# Nanobody variants against an Enterococcus PqqD family protein

The target is a PqqD family protein from Enterococcus.

Target sequence: MKINEQVIYEKMGNEVYLNIEDDSFVLDNEVSIYIFDLLKVEQTPEGIKQLVREKFPSTEEFTDEEKEEYIDEFLFVLQKNHIIH

Starting nanobody, numbered sequentially along the chain: QLQLVETGGGLVKPGGSLRLSCVVSGFAFDAYKYAWVRQAPGKELEWVSDIRAATGRTYYADSVKGRFTISTDNAKNTLYLQMSSLKPEDTAVYYCARFGFDGLRNREYWGQGTQVTVSS

Structure prediction before any mutation:
Amino acid sequence: MKINEQVIYEKMGNEVYLNIEDDSFVLDNEVSIYIFDLLKVEQTPEGIKQLVREKFPSTEEFTDEEKEEYIDEFLFVLQKNHIIH
Amino acid sequence: QLQLVETGGGLVKPGGSLRLSCVVSGFAFDAYKYAWVRQAPGKELEWVSDIRAATGRTYYADSVKGRFTISTDNAKNTLYLQMSSLKPEDTAVYYCARFGFDGLRNREYWGQGTQVTVSS
Repeated sequence: MKINEQVIYEKMGNEVYLNIEDDSFVLDNEVSIYIFDLLKVEQTPEGIKQLVREKFPSTEEFTDEEKEEYIDEFLFVLQKNHIIH
Repeated sequence: QLQLVETGGGLVKPGGSLRLSCVVSGFAFDAYKYAWVRQAPGKELEWVSDIRAATGRTYYADSVKGRFTISTDNAKNTLYLQMSSLKPEDTAVYYCARFGFDGLRNREYWGQGTQVTVSS
């Protein structure tokens, strides 16, 4: 999976603005922005999960399972909105 | 264009039940968080329940916990609120709403609301 070539994106401050077809989105946290950056090249869900775990170590607030669920949901949302393919 | 349309409101006696439905037009229904929010006469909006359509994970306000059940039928792009053991204080306009995903903001969308009246 990787970013759809039709996506137009721009980093503005601490956010990334996305446009695809008639929809607009804003990546507004460091984890979602990092995952989006990884998807500039071909990735697997497992590869993304490993890299996110390394970049953002676990805290008492969030388990590894909760992070993996977030990543799966986020990738699903990106795919359903044609941001990735 | 995205629309949310609530149905299933009406007049019901205390202790009764109703099921609200919210049909969501557009694509990617199962990519979002949906909520039921109500407004009683002369009161502020009150969050009732929400659900993450992708996982089925649910949350409830204490005032409705054990009496109301939120669910989705992703194949029909439909959000439900099953209301049981209804009380007069549940009288309100009930709105469904779609919210953006955590870390990926999108425009919020609201339905027009459906009236629920609980009266003897």

All structures and binding effects described here are predicted by computation rather than measured in a laboratory.

## Arg57Lys

The mutation Arg57Lys, in the nanobody's CDR2 loop, is predicted to weaken binding relative to the starting design, which remains the running best. Arg57 forms a salt bridge with target Glu69, whereas the lysine variant cannot be placed reliably. Both side chains are positive, so charge alone seems not to account for arginine's contribution.

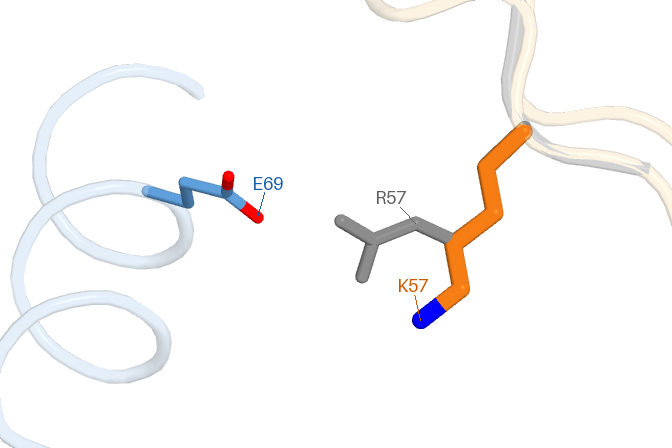
Arg57Lys overlaid on the earlier pose near target Glu69, with the old side chain gray, the new one orange and the target blue. Each close-up shows one of several predicted models, with close polar atoms joined by dashes; the text follows the consensus of the predictions, so the two can differ.

## Phe27Tyr and Ala28Tyr

Together, Phe27Tyr and Ala28Tyr in CDR1 come out behind in the prediction. Both original residues rest against target Lys80, and the variant's contacts are uncertain. An extra hydroxyl and a new aromatic ring may crowd that lysine, but their effects cannot be separated.

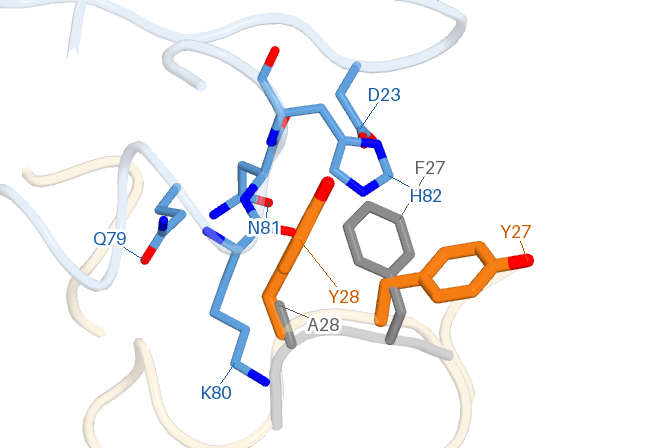
Phe27Tyr and Ala28Tyr overlaid on the earlier pose near target Gln79, Lys80 and Asn81.

## Gly103Ala

With Gly103Ala in CDR3, the nanobody is less likely to bind, by the model. The glycine's backbone hydrogen-bonds to target Ser32 and to the backbone of target Asp28. No dependable arrangement emerges for alanine, whose methyl group may obstruct this close approach or restrict the loop's shape.

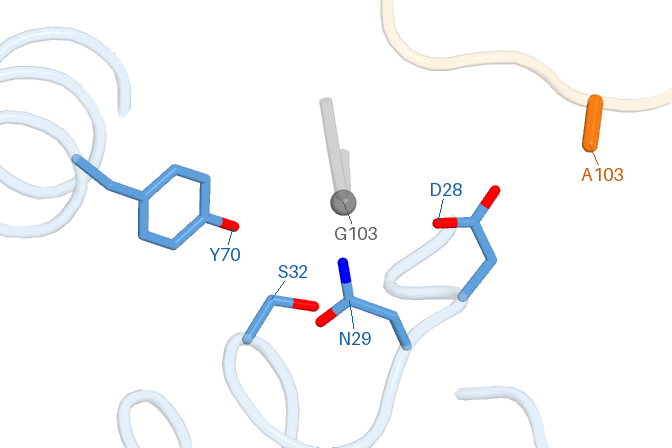
Gly103Ala overlaid on the earlier pose near target Asp28, Asn29 and Ser32.

## Tyr32Arg and Phe101Tyr

Pairing Tyr32Arg in CDR1 with Phe101Tyr in CDR3 weakens predicted binding. Tyr32 hydrogen-bonds to target Asn81, while Phe101 lies against target Tyr70, Glu73, Phe74 and Val77. The variant's placement is doubtful, and either the new charge or the added hydroxyl could be responsible.

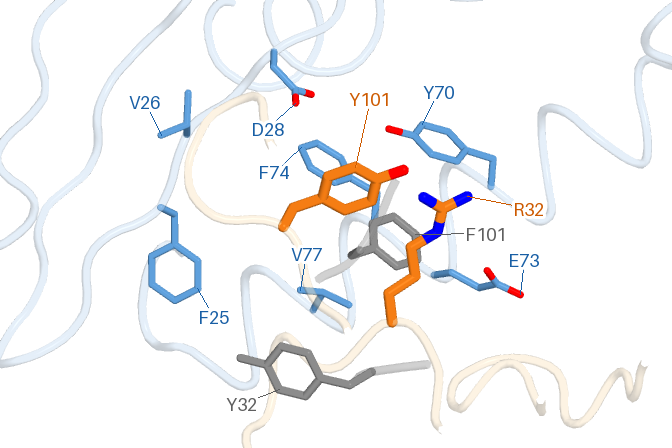
Tyr32Arg and Phe101Tyr overlaid on the earlier pose, with target Phe25, Tyr70, Phe74 and Val77.

## Ala54Ile

Ala54Ile in CDR2 is predicted to strengthen binding, and this variant becomes the running best. Alanine only grazes target Glu73 and Phe76, whereas isoleucine packs against both. The larger hydrocarbon probably fills space beside the target helix, covering part of the phenyl ring and the nonpolar stem of the glutamate.

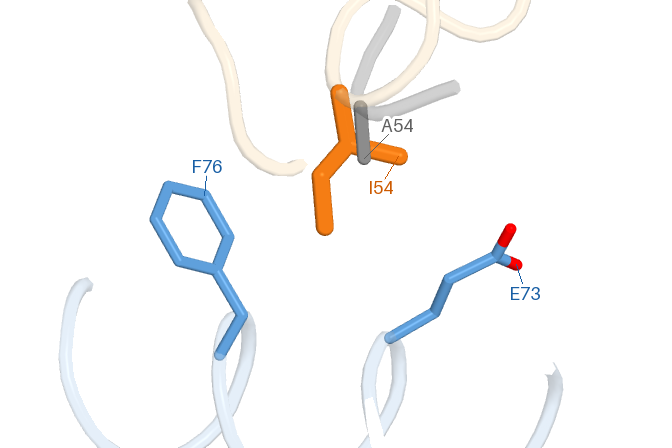
Ala54Ile beside target Glu73 and Phe76.

## Ala31Val

Added to the Ile54 design, Ala31Val in CDR1 comes out behind in the prediction. Ala31 sits against target Val77 and Lys80, and the model cannot settle on a position for the valine variant. A space that suits a methyl group may be too tight for a branched side chain.

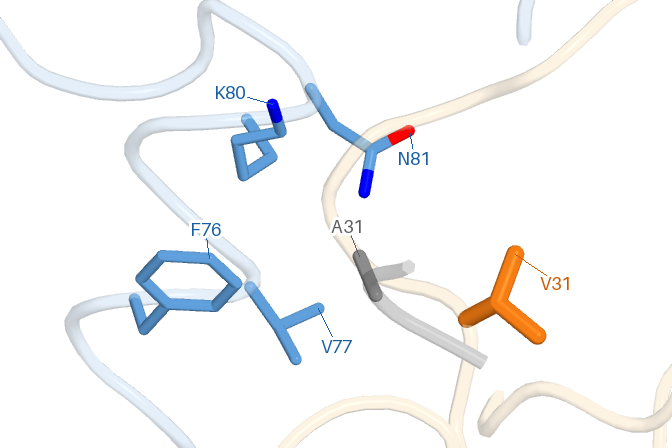
Ala31Val overlaid on the earlier pose near target Val77 and Lys80.

## Thr55Ser

Thr55Ser in CDR2 leaves predicted binding about the same, and the running best keeps threonine. Either residue only brushes target Glu73, so the methyl group that distinguishes them appears to contribute little.

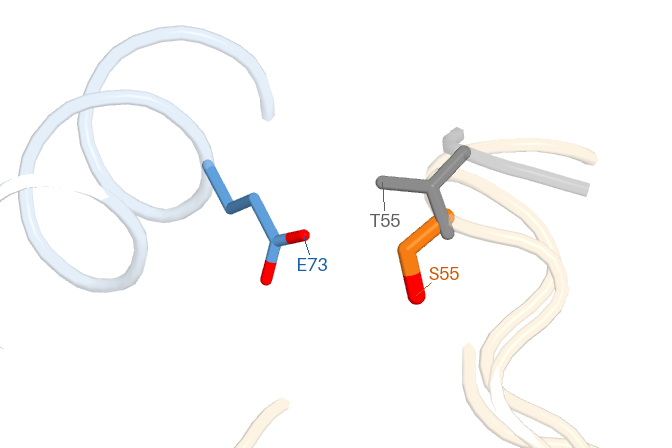
Thr55Ser beside target Glu73.

## Arg57Lys and Phe101Ala

The variant carrying Arg57Lys and Phe101Ala is less likely to bind, by the model. Neither arginine nor lysine at position 57 holds a persistent target contact here. At position 101, alanine keeps target Val77 but gives up Tyr70, Glu73 and Phe74. That lost packing is a plausible cause, although the pair does not isolate it.

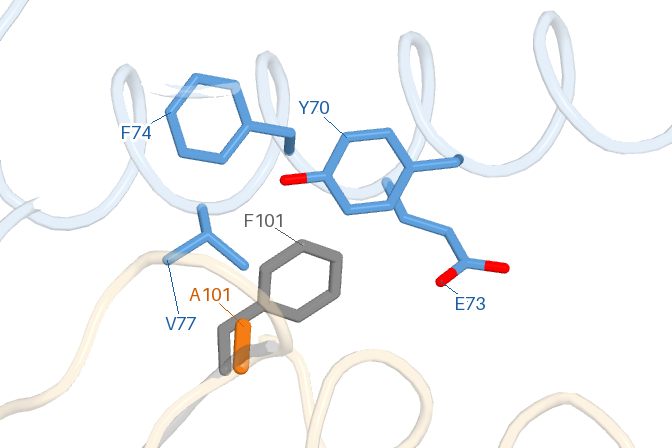
Phe101Ala in the double variant, with target Tyr70, Glu73, Phe74 and Val77.

## Phe101Ala

On its own, Phe101Ala also comes out behind in the prediction, leaving the Ile54 design as the running best. Without the ring that meets target Tyr70, Glu73, Phe74 and Val77, the complex has no well-defined arrangement. In this particular design, the phenylalanine seems to help seat the nanobody.

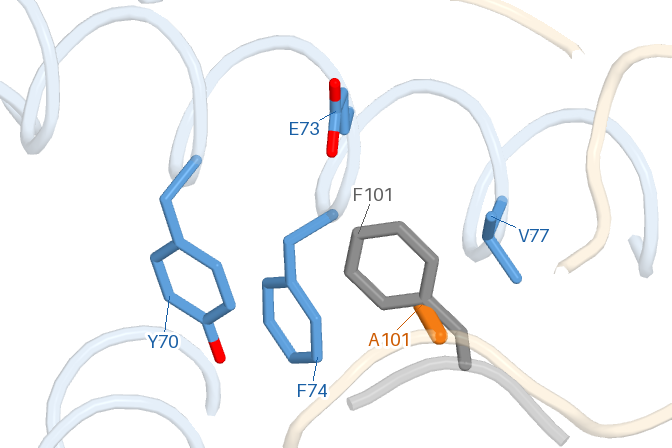
Phe101Ala beside target Tyr70, Glu73, Phe74 and Val77.

## Asp30Met

Asp30Met in CDR1 is predicted to weaken binding greatly. In the running best, Asp30 touches target Phe76 and forms a salt bridge with target Lys80. Methionine's contacts are unresolved, but a neutral side chain cannot preserve that charge pair, which probably explains some of the loss.

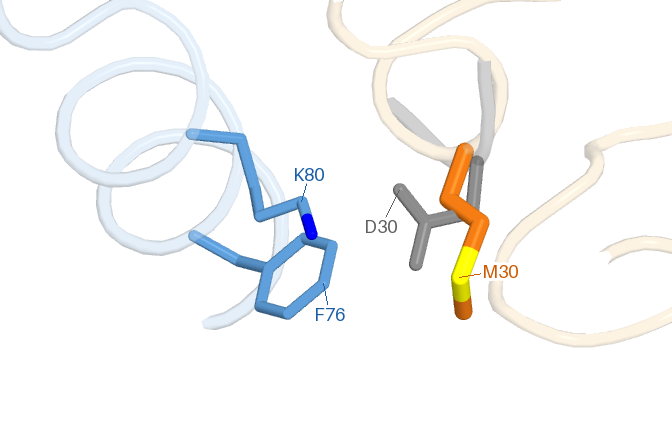
Asp30Met overlaid on the earlier pose near target Phe76 and Lys80.

## Ile54Tyr and Thr55Ser

Ile54Tyr with Thr55Ser comes out ahead in the prediction, and both mutations enter the running best. Tyr54 retains the packing against target Glu73 and Phe76 and extends it to Val77, while Ser55, like threonine, only skims Glu73. Elsewhere, nanobody Arg57 gains a salt bridge with target Glu73, and nanobody Leu104 loses contact with target Leu78.

The broad ring may cover the helix more fully. Since Thr55Ser alone makes little difference, tyrosine is the likelier contributor, though it is not tested separately.

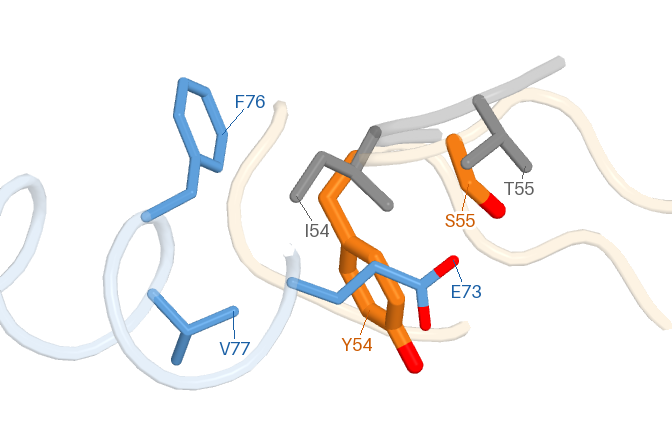
Ile54Tyr and Thr55Ser beside target Glu73, Phe76 and Val77.

## Leu104Val

Leu104Val in CDR3 makes the new running best far less likely to bind, by the model. Leucine nestles among target Phe25, Leu27 and Phe74, and the valine variant finds no reliable fit. Valine is also hydrophobic, but it is shorter and branches nearer the backbone, suggesting that this patch demands reach and shape as well.

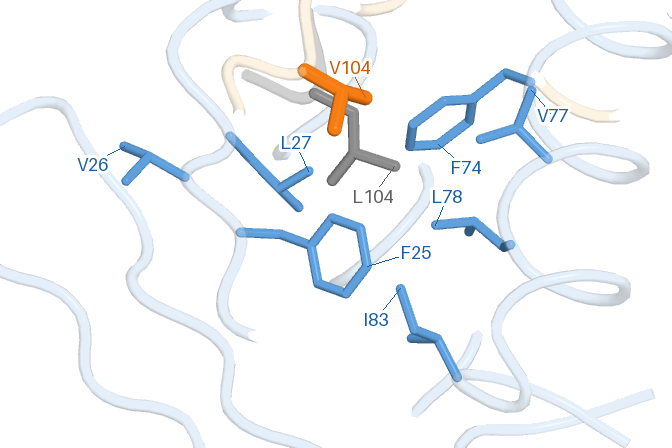
Leu104Val among target Phe25, Leu27, Phe74 and Leu78.

## Arg57Lys and Arg105Met

Combining Arg57Lys with Arg105Met in CDR3 sharply weakens predicted binding. Position 57 trades a salt bridge with target Glu73 for one with Glu69. Met105 keeps the backbone hydrogen bond to target Val26, but loses arginine's packing there and its salt bridges with target Glu15 and Asp28. Nanobody Ala31 also parts from target Lys80, and nanobody Gly103 loses its backbone bond to Asp28.

Removing the positive charge beside these acidic residues is a likely cause, although a share from Arg57Lys cannot be excluded.

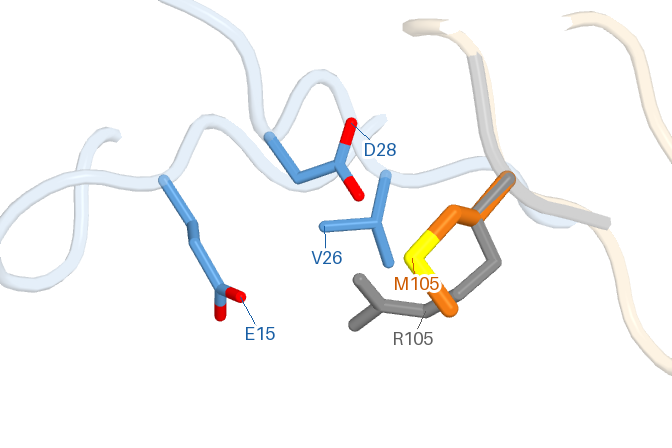
Arg105Met beside target Glu15, Val26 and Asp28.

## Asp102Leu

Asp102Leu in CDR3 falls far behind in the prediction. Asp102 is linked to target Tyr70 by a backbone hydrogen bond, and the variant's geometry is uncertain. Leucine could in principle make the same bond, so the contacts do not explain a loss this large.

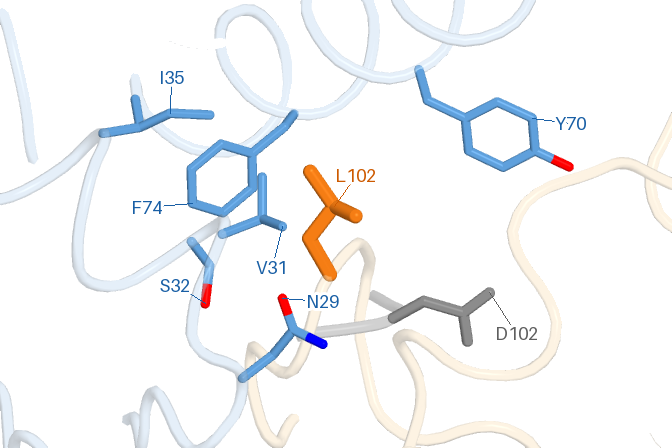
Asp102Leu near target Asn29, Ser32, Tyr70 and Phe74.

## Tyr32Thr and Asp102Leu

With both Tyr32Thr and Asp102Leu, the nanobody is much less likely to bind, by the model. The original residues hydrogen-bond to target Asn81 and Tyr70, respectively, and their replacements cannot be located with confidence. Asp102Leu is already costly alone, so the result shows only that threonine does not rescue it.

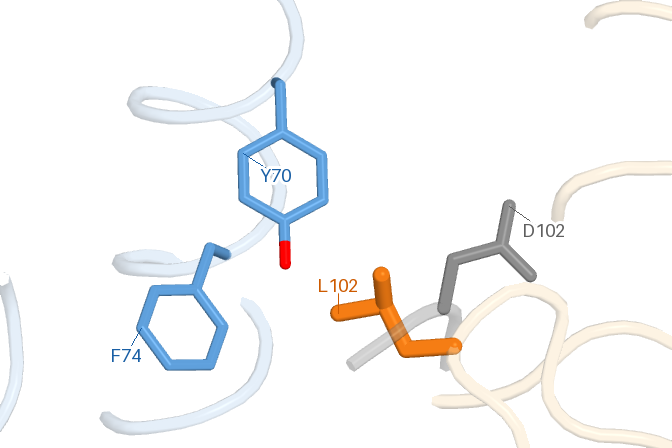
Asp102Leu from the double variant, overlaid on the earlier pose near target Tyr70 and Phe74.

## Phe101Ala

Made in the design containing Tyr54 and Ser55, Phe101Ala is predicted to strengthen binding greatly and joins the running best. Alanine keeps only target Val77, releasing Tyr70, Glu73 and Phe74. Nanobody Leu104 leaves target Phe74 and gains Leu78 and Ile83. The backbone hydrogen bonds from nanobody Asp102 to target Tyr70 and from nanobody Gly103 to target Asp28 disappear.

The same mutation is unfavorable alongside Ile54 and Thr55, so its effect depends on CDR2. One possibility is that Tyr54 now holds the helix well enough to make the phenyl ring dispensable, and removing the ring lets Leu104 settle more fully into the hydrophobic patch.

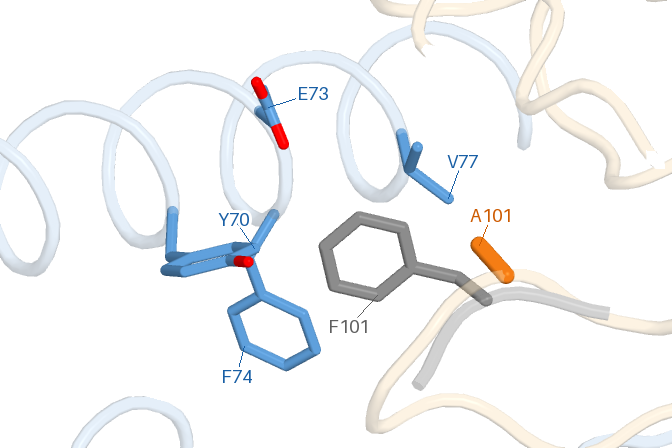
Phe101Ala in the Tyr54 and Ser55 design, with target Tyr70, Glu73, Phe74 and Val77.

## Leu104Glu

Leu104Glu comes out far behind the Ala101 design in the prediction. Leucine now contacts target Phe25, Leu27, Leu78 and Ile83, while the glutamate variant yields no trustworthy complex. Burying a carboxylate among these nonpolar groups would probably strip away its water without offering a compensating partner.

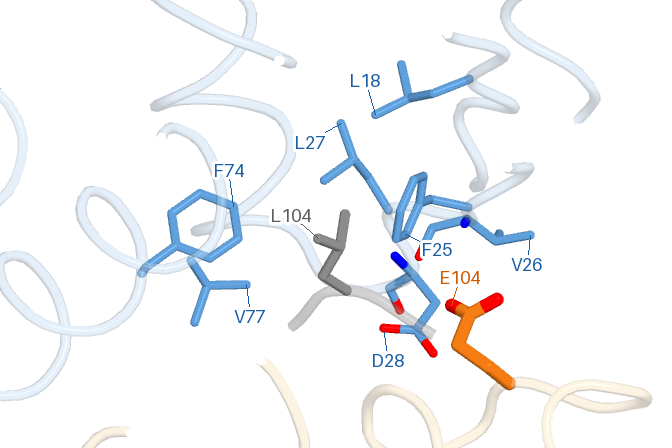
Leu104Glu overlaid on the earlier pose near target Phe25, Leu27 and Phe74.

## Asp30Glu and Arg105Lys

Asp30Glu and Arg105Lys together are predicted to weaken binding substantially, and neither is kept. Glu30 still touches target Phe76 but loses the salt bridge with Lys80. Lys105 retains the salt bridge with target Asp28 and the backbone bond to Val26, but loses the Glu15 bridge and the Val26 packing.

Elsewhere, nanobody Tyr54 exchanges target Val77 for Asp72, and Arg57 gains a bridge to target Glu69. Nanobody Ser55 and Leu104 lose target Glu73 and Ile83, respectively. Both mutations conserve charge, which points to side-chain geometry, though neither can be blamed alone.

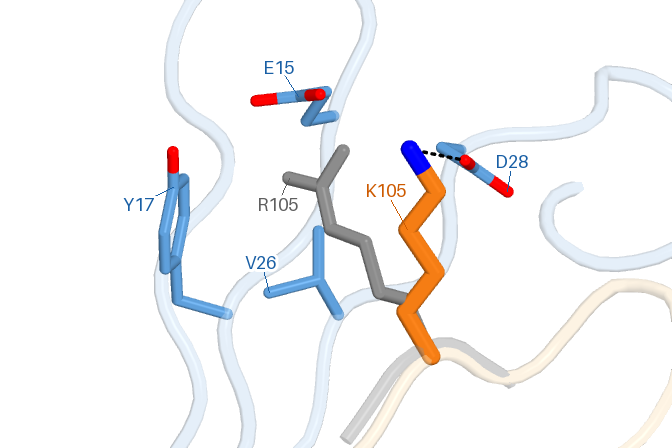
Arg105Lys beside target Glu15, Tyr17, Val26 and Asp28.

## Ala54Tyr, Thr55Ser and Phe101Ala

The best design overall carries Ala54Tyr, Thr55Ser and Phe101Ala. It comes out far ahead of the start in the prediction, with a confidently modelled interface.

Final sequence: QLQLVETGGGLVKPGGSLRLSCVVSGFAFDAYKYAWVRQAPGKELEWVSDIRAYSGRTYYADSVKGRFTISTDNAKNTLYLQMSSLKPEDTAVYYCARFGADGLRNREYWGQGTQVTVSS

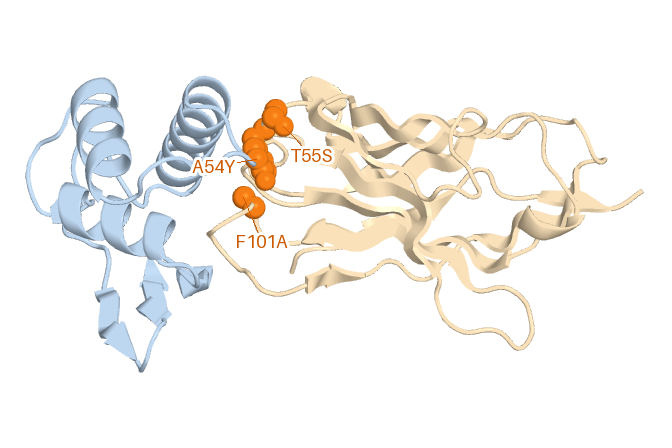
The final complex, with the target pale blue, the nanobody pale orange and the side chains of Tyr54, Ser55 and Ala101 as orange spheres.

## What this target wants from a binder

Along the target's strands, the predictions favor a hydrophobic anchor next to a positive charge. Nanobody Leu104 reaches target Phe25, Leu27 and nearby Leu78 and Ile83, while nanobody Arg105 bridges target Glu15 and Asp28 and pairs with the backbone of Val26. Flanking them, Gly103 and Asn106 hydrogen-bond to target Ser32 and Ser24.

Against the helical surface, the predictions favor a large side chain at nanobody position 54, best of all tyrosine alongside Ser55, covering target Glu73, Phe76 and Val77. They also favor keeping Asp30 for target Lys80, a small Ala31, Tyr32 for target Asn81, and Arg57 near the target's glutamates. Alanine is preferred at position 101 only in the design with Tyr54 and Ser55.

The predictions disfavor added bulk at nanobody positions 31 and 103, a shorter or charged residue at 104, and hydrophobic replacements for Asp30 or Asp102. Variants that exchange arginine for lysine at 57 or 105 also fall behind, mostly in combination with other mutations, so conserving a charge is no assurance of conserving predicted binding.